Interviewer: How does a small helical binder cover a surface where greasy side chains lie among charged and polar ones, without stranding those polar groups away from water?

The target is a DUF86 domain-containing protein from Thermoanaerobacterales: MIDIAFHISSKAFNKAPVDGRDAFTTLAQNGVLKEENLLTYLKMIAFRNKIVHGYQSIEDEKILEIAKNNISDFNNFINEILTFINN

The starting minibinder is: SKKVRIMNQLIGFLADISEEAAKLVSNYGGGSKEELKKLFIEIVLKRFKKLGFSDEELKEFKKKVEKLFEEGEVEKINELIVEYALKKIEKNS

Structure prediction before any mutation:
Amino acid sequence: MIDIAFHISSKAFNKAPVDGRDAFTTLAQNGVLKEENLLTYLKMIAFRNKIVHGYQSIEDEKILEIAKNNISDFNNFINEILTFINN
Amino acid sequence: SKKVRIMNQLIGFLADISEEAAKLVSNYGGGSKEELKKLFIEIVLKRFKKLGFSDEELKEFKKKVEKLFEEGEVEKINELIVEYALKKIEKNS
Repeated sequence: MIDIAFHISSKAFNKAPVDGRDAFTTLAQNGVLKEENLLTYLKMIAFRNKIVHGYQSIEDEKILEIAKNNISDFNNFINEILTFINN
Repeated sequence: SKKVRIMNQLIGFLADISEEAAKLVSNYGGGSKEELKKLFIEIVLKRFKKLGFSDEELKEFKKKVEKLFEEGEVEKINELIVEYALKKIEKNS
């Protein structure tokens, strides 16, 4: 269980999960997104809220590699959406 | 560093588009695929305008995307979005 998802569910106690995450899950359940990619896409969206600060020495090369992998995940998601839209 | 900052801005841009696109398509209940294309393009143009693209540049981008949709070249649409965003973010930095 993702910590962010748990917080949102606890806050709303008698409510459905947050709309943004519901949208991704709905798309996977309806075959717009591959189910095997759903967790990756949820993680890529959650990562956006984690900004690398300059407080500590972090190798630029490692940060850039992580960023490129994140961008690849966004590319895969957008391609699945566009394939659906143009089908 | 500057490279890291640019990549974080690109990630934020793509994440914003991805969330809006997911909401658009997940709420698709009776609209046409042509309307979805139009609304998806509007999502991207809105974000490009926030990055500082001019109306003339937005018209050019829209025309290219519409042609790529007609040609079935959806992977090239994605490449175009990333290319435009990255180039503008680099110029702004």

Designer: We can approach that through substitutions in the binder and the target residues they touch. Every structure here is a computed model, and every binding effect is predicted from those models rather than measured.

Interviewer: Binder K3 touches target L64, and L36 touches target I85. If we make K3M+L36V, do we lose affinity?

Designer: No, predicted affinity is kept, though without a gain the start remains the incumbent, our best design so far. Both new side chains keep their partners, which may explain the tolerance.

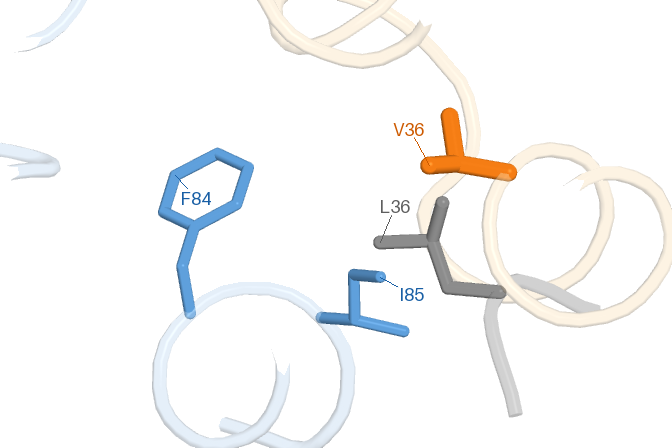
L36V beside target F84 and I85, with the old side chain gray, the new one orange and target residues blue. Dashes in these pictures mark polar contacts in a single prediction; the text goes by what most predictions agree on, which may be fewer bonds.

Interviewer: S26 meets target A23, T26 and L27, while V74 meets target L82 and N86. Does S26Y+V74M make the association less stable?

Designer: Yes, the modelled association is less stable. Methionine keeps both partners, but tyrosine loses target L27. The ring may fit poorly there, though either substitution could be responsible.

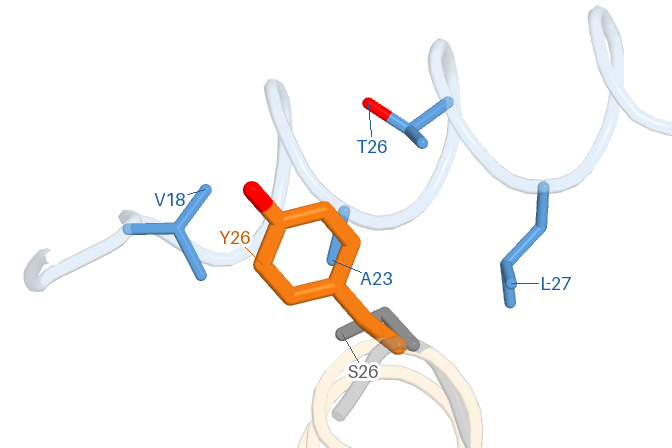
S26Y near target A23, T26 and L27, with the old binder laid onto the new pose.

Interviewer: K23 grazes target G20 and A23, and E75 grazes target N79. Does K23Y+E75P favour binding or disfavour it?

Designer: Neither, the prediction suggests. Tyrosine reaches target I2, A5 and D19 and hydrogen-bonds to the G20 backbone, while proline stays peripheral. Extra contact does not necessarily pay.

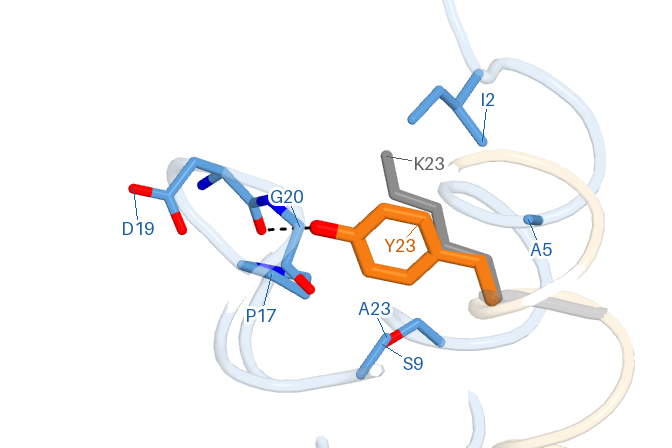
K23Y near target I2, A5, D19 and G20, with the old binder overlaid on the new pose.

Interviewer: A15 touches target R48 and F74, and S18 touches target F74 and F77. V25 sits among target L27, V32, I81, F84 and I85, and K37 hydrogen-bonds to target N86. Is A15Y+S18W+V25W+K37S deleterious to binding?

Designer: Yes, it is predicted to be severely deleterious. The binder cannot be placed reliably, so its new contacts are unknown. Three large rings replacing small interface residues probably overcrowd the site.

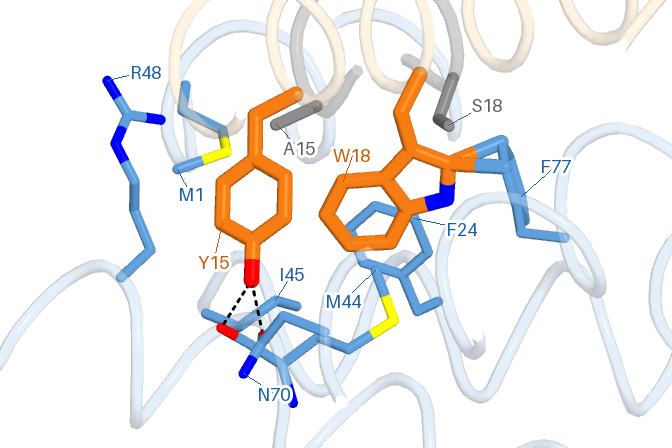
S18W and A15Y with target F24, I45, R48 and F77.

Interviewer: V4 contacts target D60, I63 and L64, while E19 touches target I45 and forms a salt bridge with R48. My colleague thinks V4P+E19W binds more poorly than the incumbent. Do you agree?

Designer: Yes, the prediction supports your colleague. Tryptophan meets target F24 and I45 but gives up the salt bridge. Proline makes no lasting contact, and binder S1 and K3 also let go, perhaps because the start of the helix shifts.

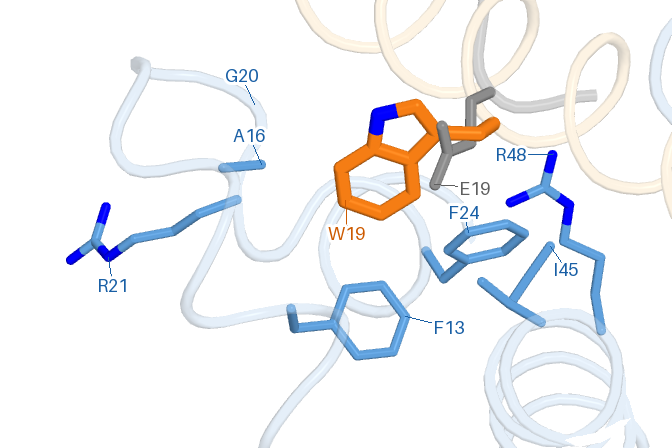
E19W with target F24, I45 and R48.

Interviewer: K3 rests on target L64, and V74 on target L82 and N86, whereas binder L39 and R47 have no consistent partners. If we make K3E+L39M+R47H+V74L, do we lose affinity?

Designer: No, we gain predicted affinity, and this design becomes the incumbent. E3 and L74 keep the same partners, so the contacts do not explain the gain. Leucine may fill its space better, but its effect is not isolated.

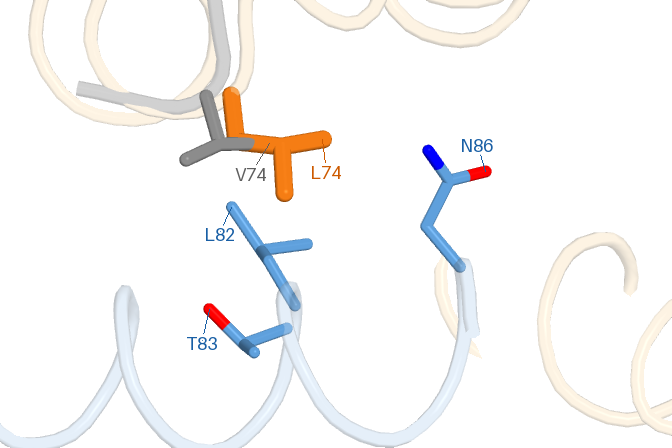
V74L beside target L82, T83 and N86.

Interviewer: Alongside those E3 and L74 contacts, A22 touches target F24, and N78 hydrogen-bonds to target N79 and the N75 backbone. Does E3T+A22P+L74I+N78R destabilise the association?

Designer: Yes, the computed association is far less stable. Arginine loses the backbone hydrogen bond, and binder I11 and A15 leave target F74. Proline adds target A23 and F77 but, lacking an amide hydrogen, may distort the first helix.

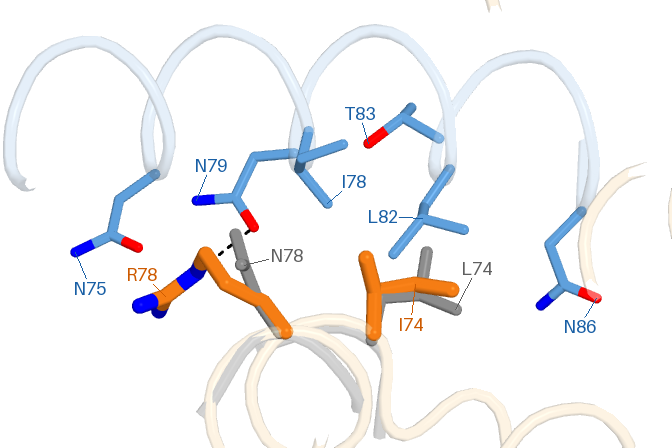
N78R and L74I with target N75, N79, L82 and N86.

Interviewer: I11 nestles among target F47, R48, I51, A67 and F74, while V82 just brushes target N75. Does I11E+V82I favour binding or disfavour it?

Designer: It strongly disfavours predicted binding. Glutamate leaves that pocket for target N70 and I71, hydrogen-bonding to N70, while I82 settles against target N75. The likeliest cost is putting a carboxylate where the surroundings are mostly nonpolar.

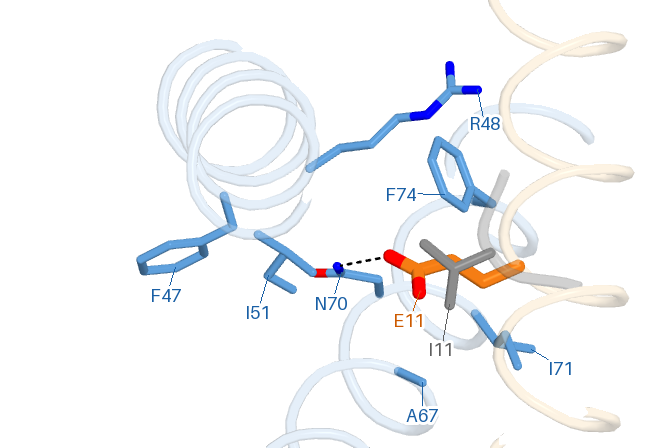
I11E with target F47, I51, N70, I71 and F74.

Interviewer: The A15 methyl group lies against target R48 and F74. Is A15G alone deleterious?

Designer: No, it is predicted to be neutral, and alanine stays. Glycine only skims target I45, R48 and F74, suggesting that the methyl contributes little.

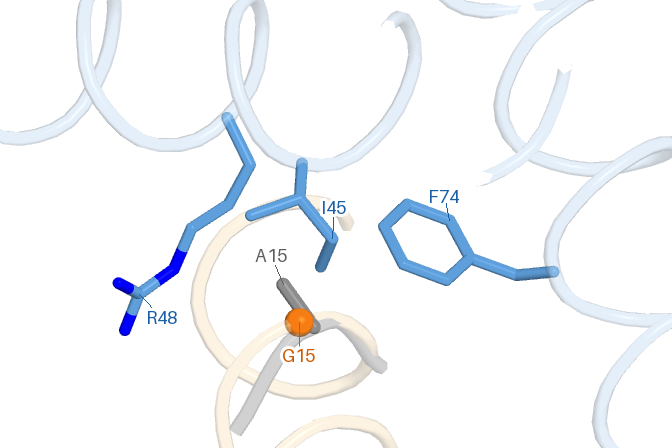
A15G beside target I45, R48 and F74.

Interviewer: A15 still meets target R48 and F74, and N78 target N75, I78 and N79. K33 hydrogen-bonds to the target backbone at F84 and N87, and F69 covers target L82, I85 and N86. Is my colleague right to expect poorer binding from A15K+K33T+F69M+N78Y?

Designer: Yes, predicted binding is much poorer. T33 and Y78 lack the old hydrogen bonds, and M69 has only a backbone hydrogen bond to target N86. K15 moves to target I45, and the salt bridge from binder D16 to target R48 disappears. Lysine may repel that arginine, but several losses coincide.

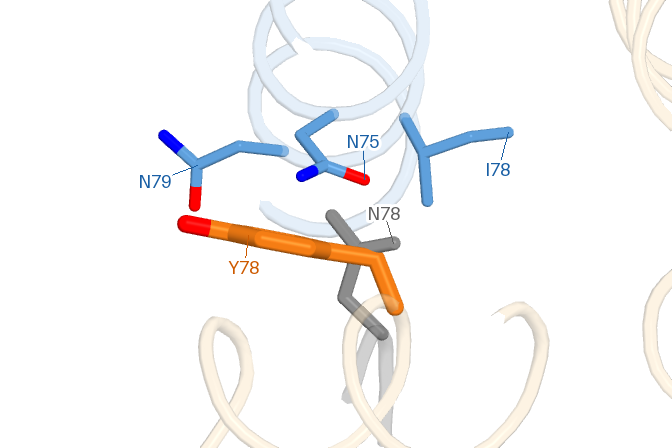
N78Y with target N75, I78 and N79.

Interviewer: N8 touches target I51, and K23 now touches target D19. If we make N8E+K23R, do we lose affinity?

Designer: No, computed affinity rises, and both substitutions carry forward. E8 keeps target I51, R23 only grazes target D19, G20 and A23, and binder F40 gains target I81. These small shifts offer no clear explanation.

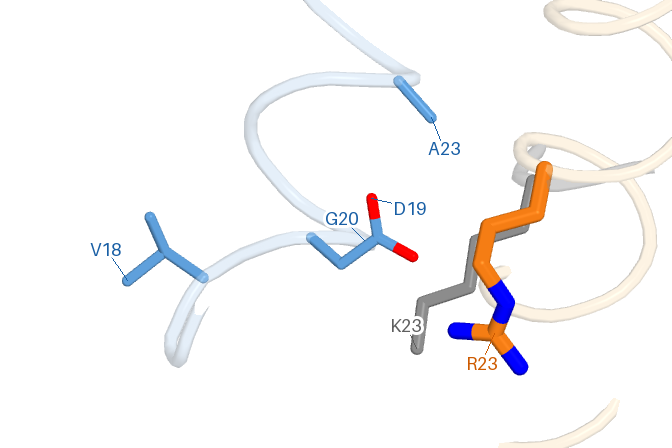
K23R near target D19, G20 and A23.

Interviewer: I11 occupies its pocket, D16 pairs with target R48, S26 meets target A23, T26 and L27, and N78 bonds to target N75 and N79. Does I11A+D16E+S26V+N78D make the association less stable?

Designer: No, modelled stability is about the same, so the incumbent stands. Alanine retains target F47 and A67, but the salt bridge and the hydrogen bonds from position 78 go. New contacts may compensate, including binder I17 against target F74 and a backbone hydrogen bond between V26 and target F13.

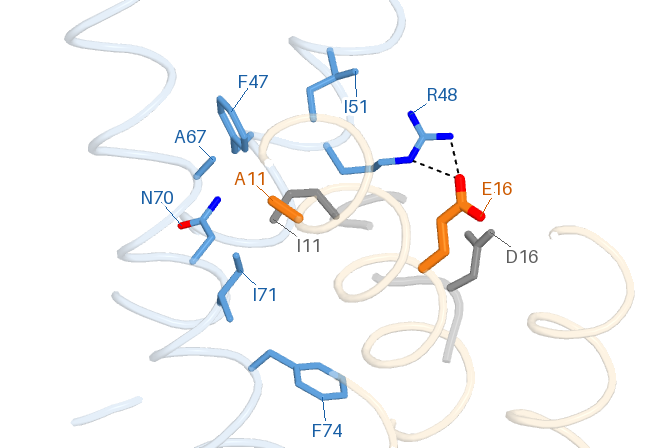
I11A and D16E with target F47, R48, I51, A67 and F74.

Interviewer: V4 contacts target D60 and L64, M7 target L64 and A67, E19 target I45, and F69 target L82, I85 and N86. Does V4A+M7F+E19Q+F69M favour binding or disfavour it?

Designer: Neither, by prediction. F7 adds target I71, and Q19 keeps target I45, while A4 loses target L64 and M69 holds only its backbone hydrogen bond. Gains and losses may cancel.

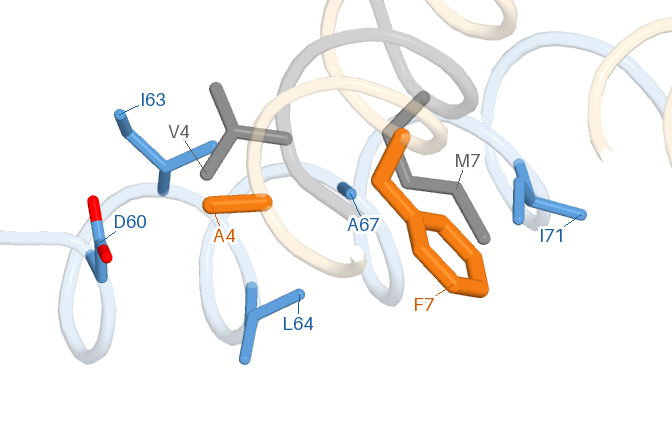
M7F and V4A with target D60, L64, A67 and I71.

Interviewer: A15 lies against target R48 and F74, and E19 against target I45. Is A15G+E19L deleterious?

Designer: No, it is predicted to be advantageous, and becomes the incumbent. Leucine contacts target G20 and I45, while glycine hardly engages. Since A15G alone is neutral in an earlier incumbent, leucine probably supplies the gain, offering nonpolar surface where glutamate no longer makes a salt bridge.

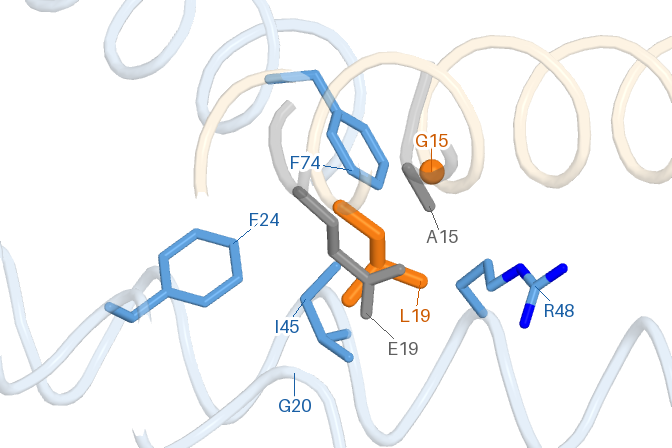
E19L and A15G with target G20, I45, R48 and F74.

Interviewer: K33 lies along target F84 and I85, bonding to the F84 backbone, and F69 contacts target L82 and N86. My colleague expects K33I+F69T to bind more poorly. What is your opinion?

Designer: The prediction agrees with your colleague. Isoleucine keeps only target I85, and threonine scarcely reaches target N86. Losing lysine's hydrogen bond together with the ring's coverage plausibly loosens this end.

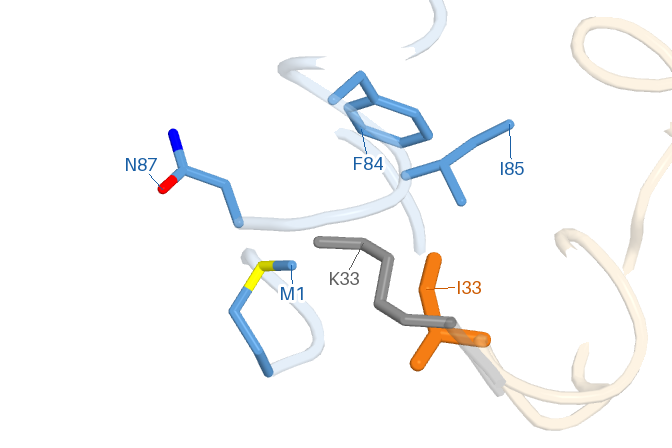
K33I beside target F84, I85 and N87.

Interviewer: E35, in the binder's second helix, has no regular contact with the target. If we make E35I, do we lose affinity?

Designer: No, expected affinity is kept, and the incumbent is unchanged. Isoleucine finds no partner either, so its hydrophobic surface presumably goes unused.

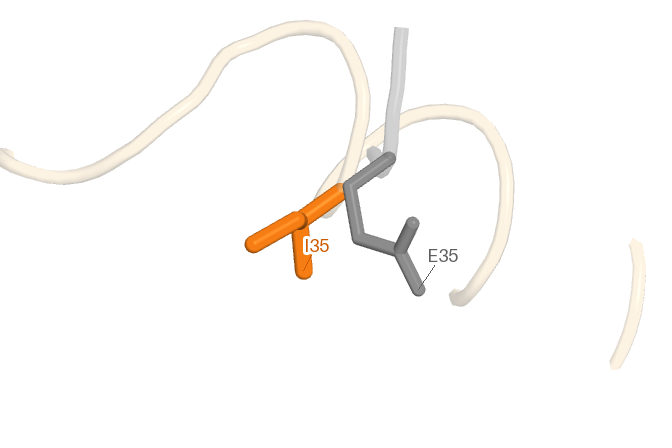
E35I, with no target residue close enough to be drawn.

Interviewer: G12, in the first helix, sits just within reach of target R48 and V52. Does G12V make the association less stable?

Designer: No, the modelled association becomes more stable, and valine carries forward. It rests against target I51 and V52, while binder E8 gains a hydrogen bond to target Y55. This single substitution probably fills a gap over a nonpolar patch.

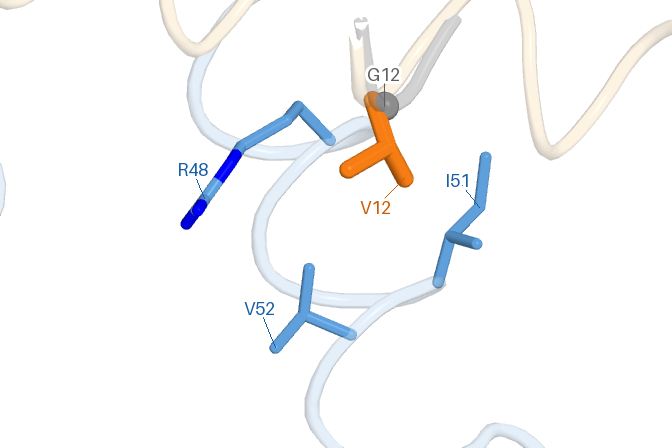
G12V with target R48, I51 and V52.

Interviewer: L10 touches target I71, V12 target I51 and V52, A22 target F24 and F77, and F69 target L82, I85 and N86. Does L10Y+V12E+A22Y+F69S favour binding or disfavour it?

Designer: It heavily disfavours predicted binding. Y10 keeps its partner, but E12 loses target I51, Y22 trades target F77 for A23 and L27, and S69 almost disengages. Misplaced charge, crowding and lost coverage could all contribute.

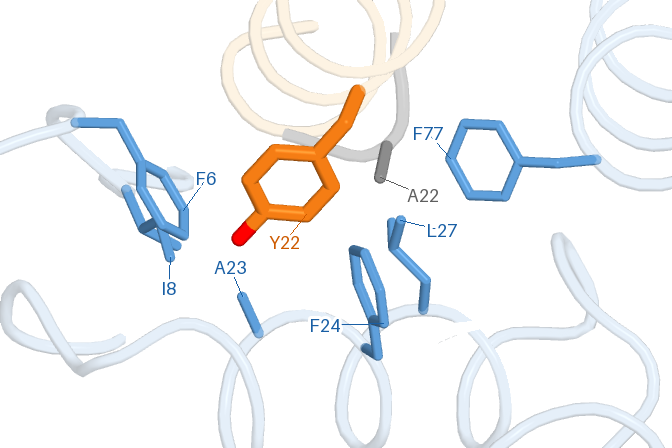
A22Y with target A23, F24, L27 and F77.

Interviewer: Which design comes out best overall?

Designer: The one carrying K3E+N8E+G12V+A15G+E19L+K23R+L39M+R47H+V74L. It is predicted to bind far better than the start, with a confidently modelled interface.

Its sequence is: SKEVRIMEQLIVFLGDISLEAARLVSNYGGGSKEELKKMFIEIVLKHFKKLGFSDEELKEFKKKVEKLFEEGELEKINELIVEYALKKIEKNS

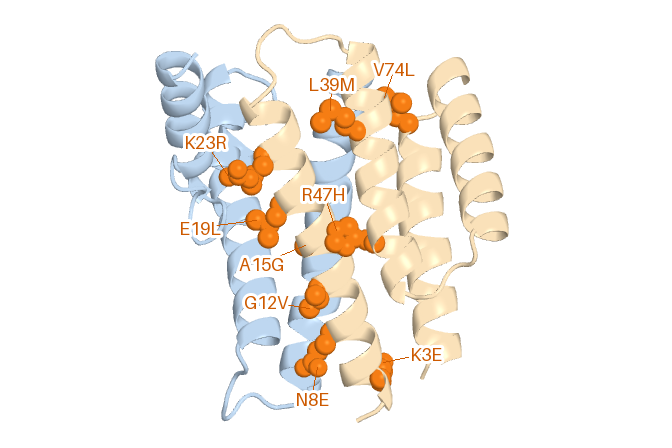
The final complex, with the target pale blue, the binder pale orange and side chains that differ from the start as orange spheres.

Interviewer: What, then, does this target want from a binder?

Designer: The predictions favour moderately sized nonpolar side chains along the first helix: I11 in the pocket around target F47 and F74, V12 over target I51 and V52, and L19 against target I45. The evidence is most direct for V12. They also favour keeping binder positions 15, 18, 22 and 26 small, with valine at 25.

On the other helices, binder F40, F69 and L74 cover the patch around target L82 and I85. Polar links border the nonpolar surface: E8 to target Y55, D16 to target R48, K33 to the target's terminal backbone, and N78 to target N75 and N79. Not every contact is indispensable, since designs containing I11A, N78D or F69M can hold their predicted affinity.

Designs with charge at binder positions 11, 12 or 15, large rings at the small positions, proline in the first helix, or a small polar residue at 69 all fare worse in the predictions. Those substitutions come in combination with others, so each is a likely liability rather than a demonstrated one.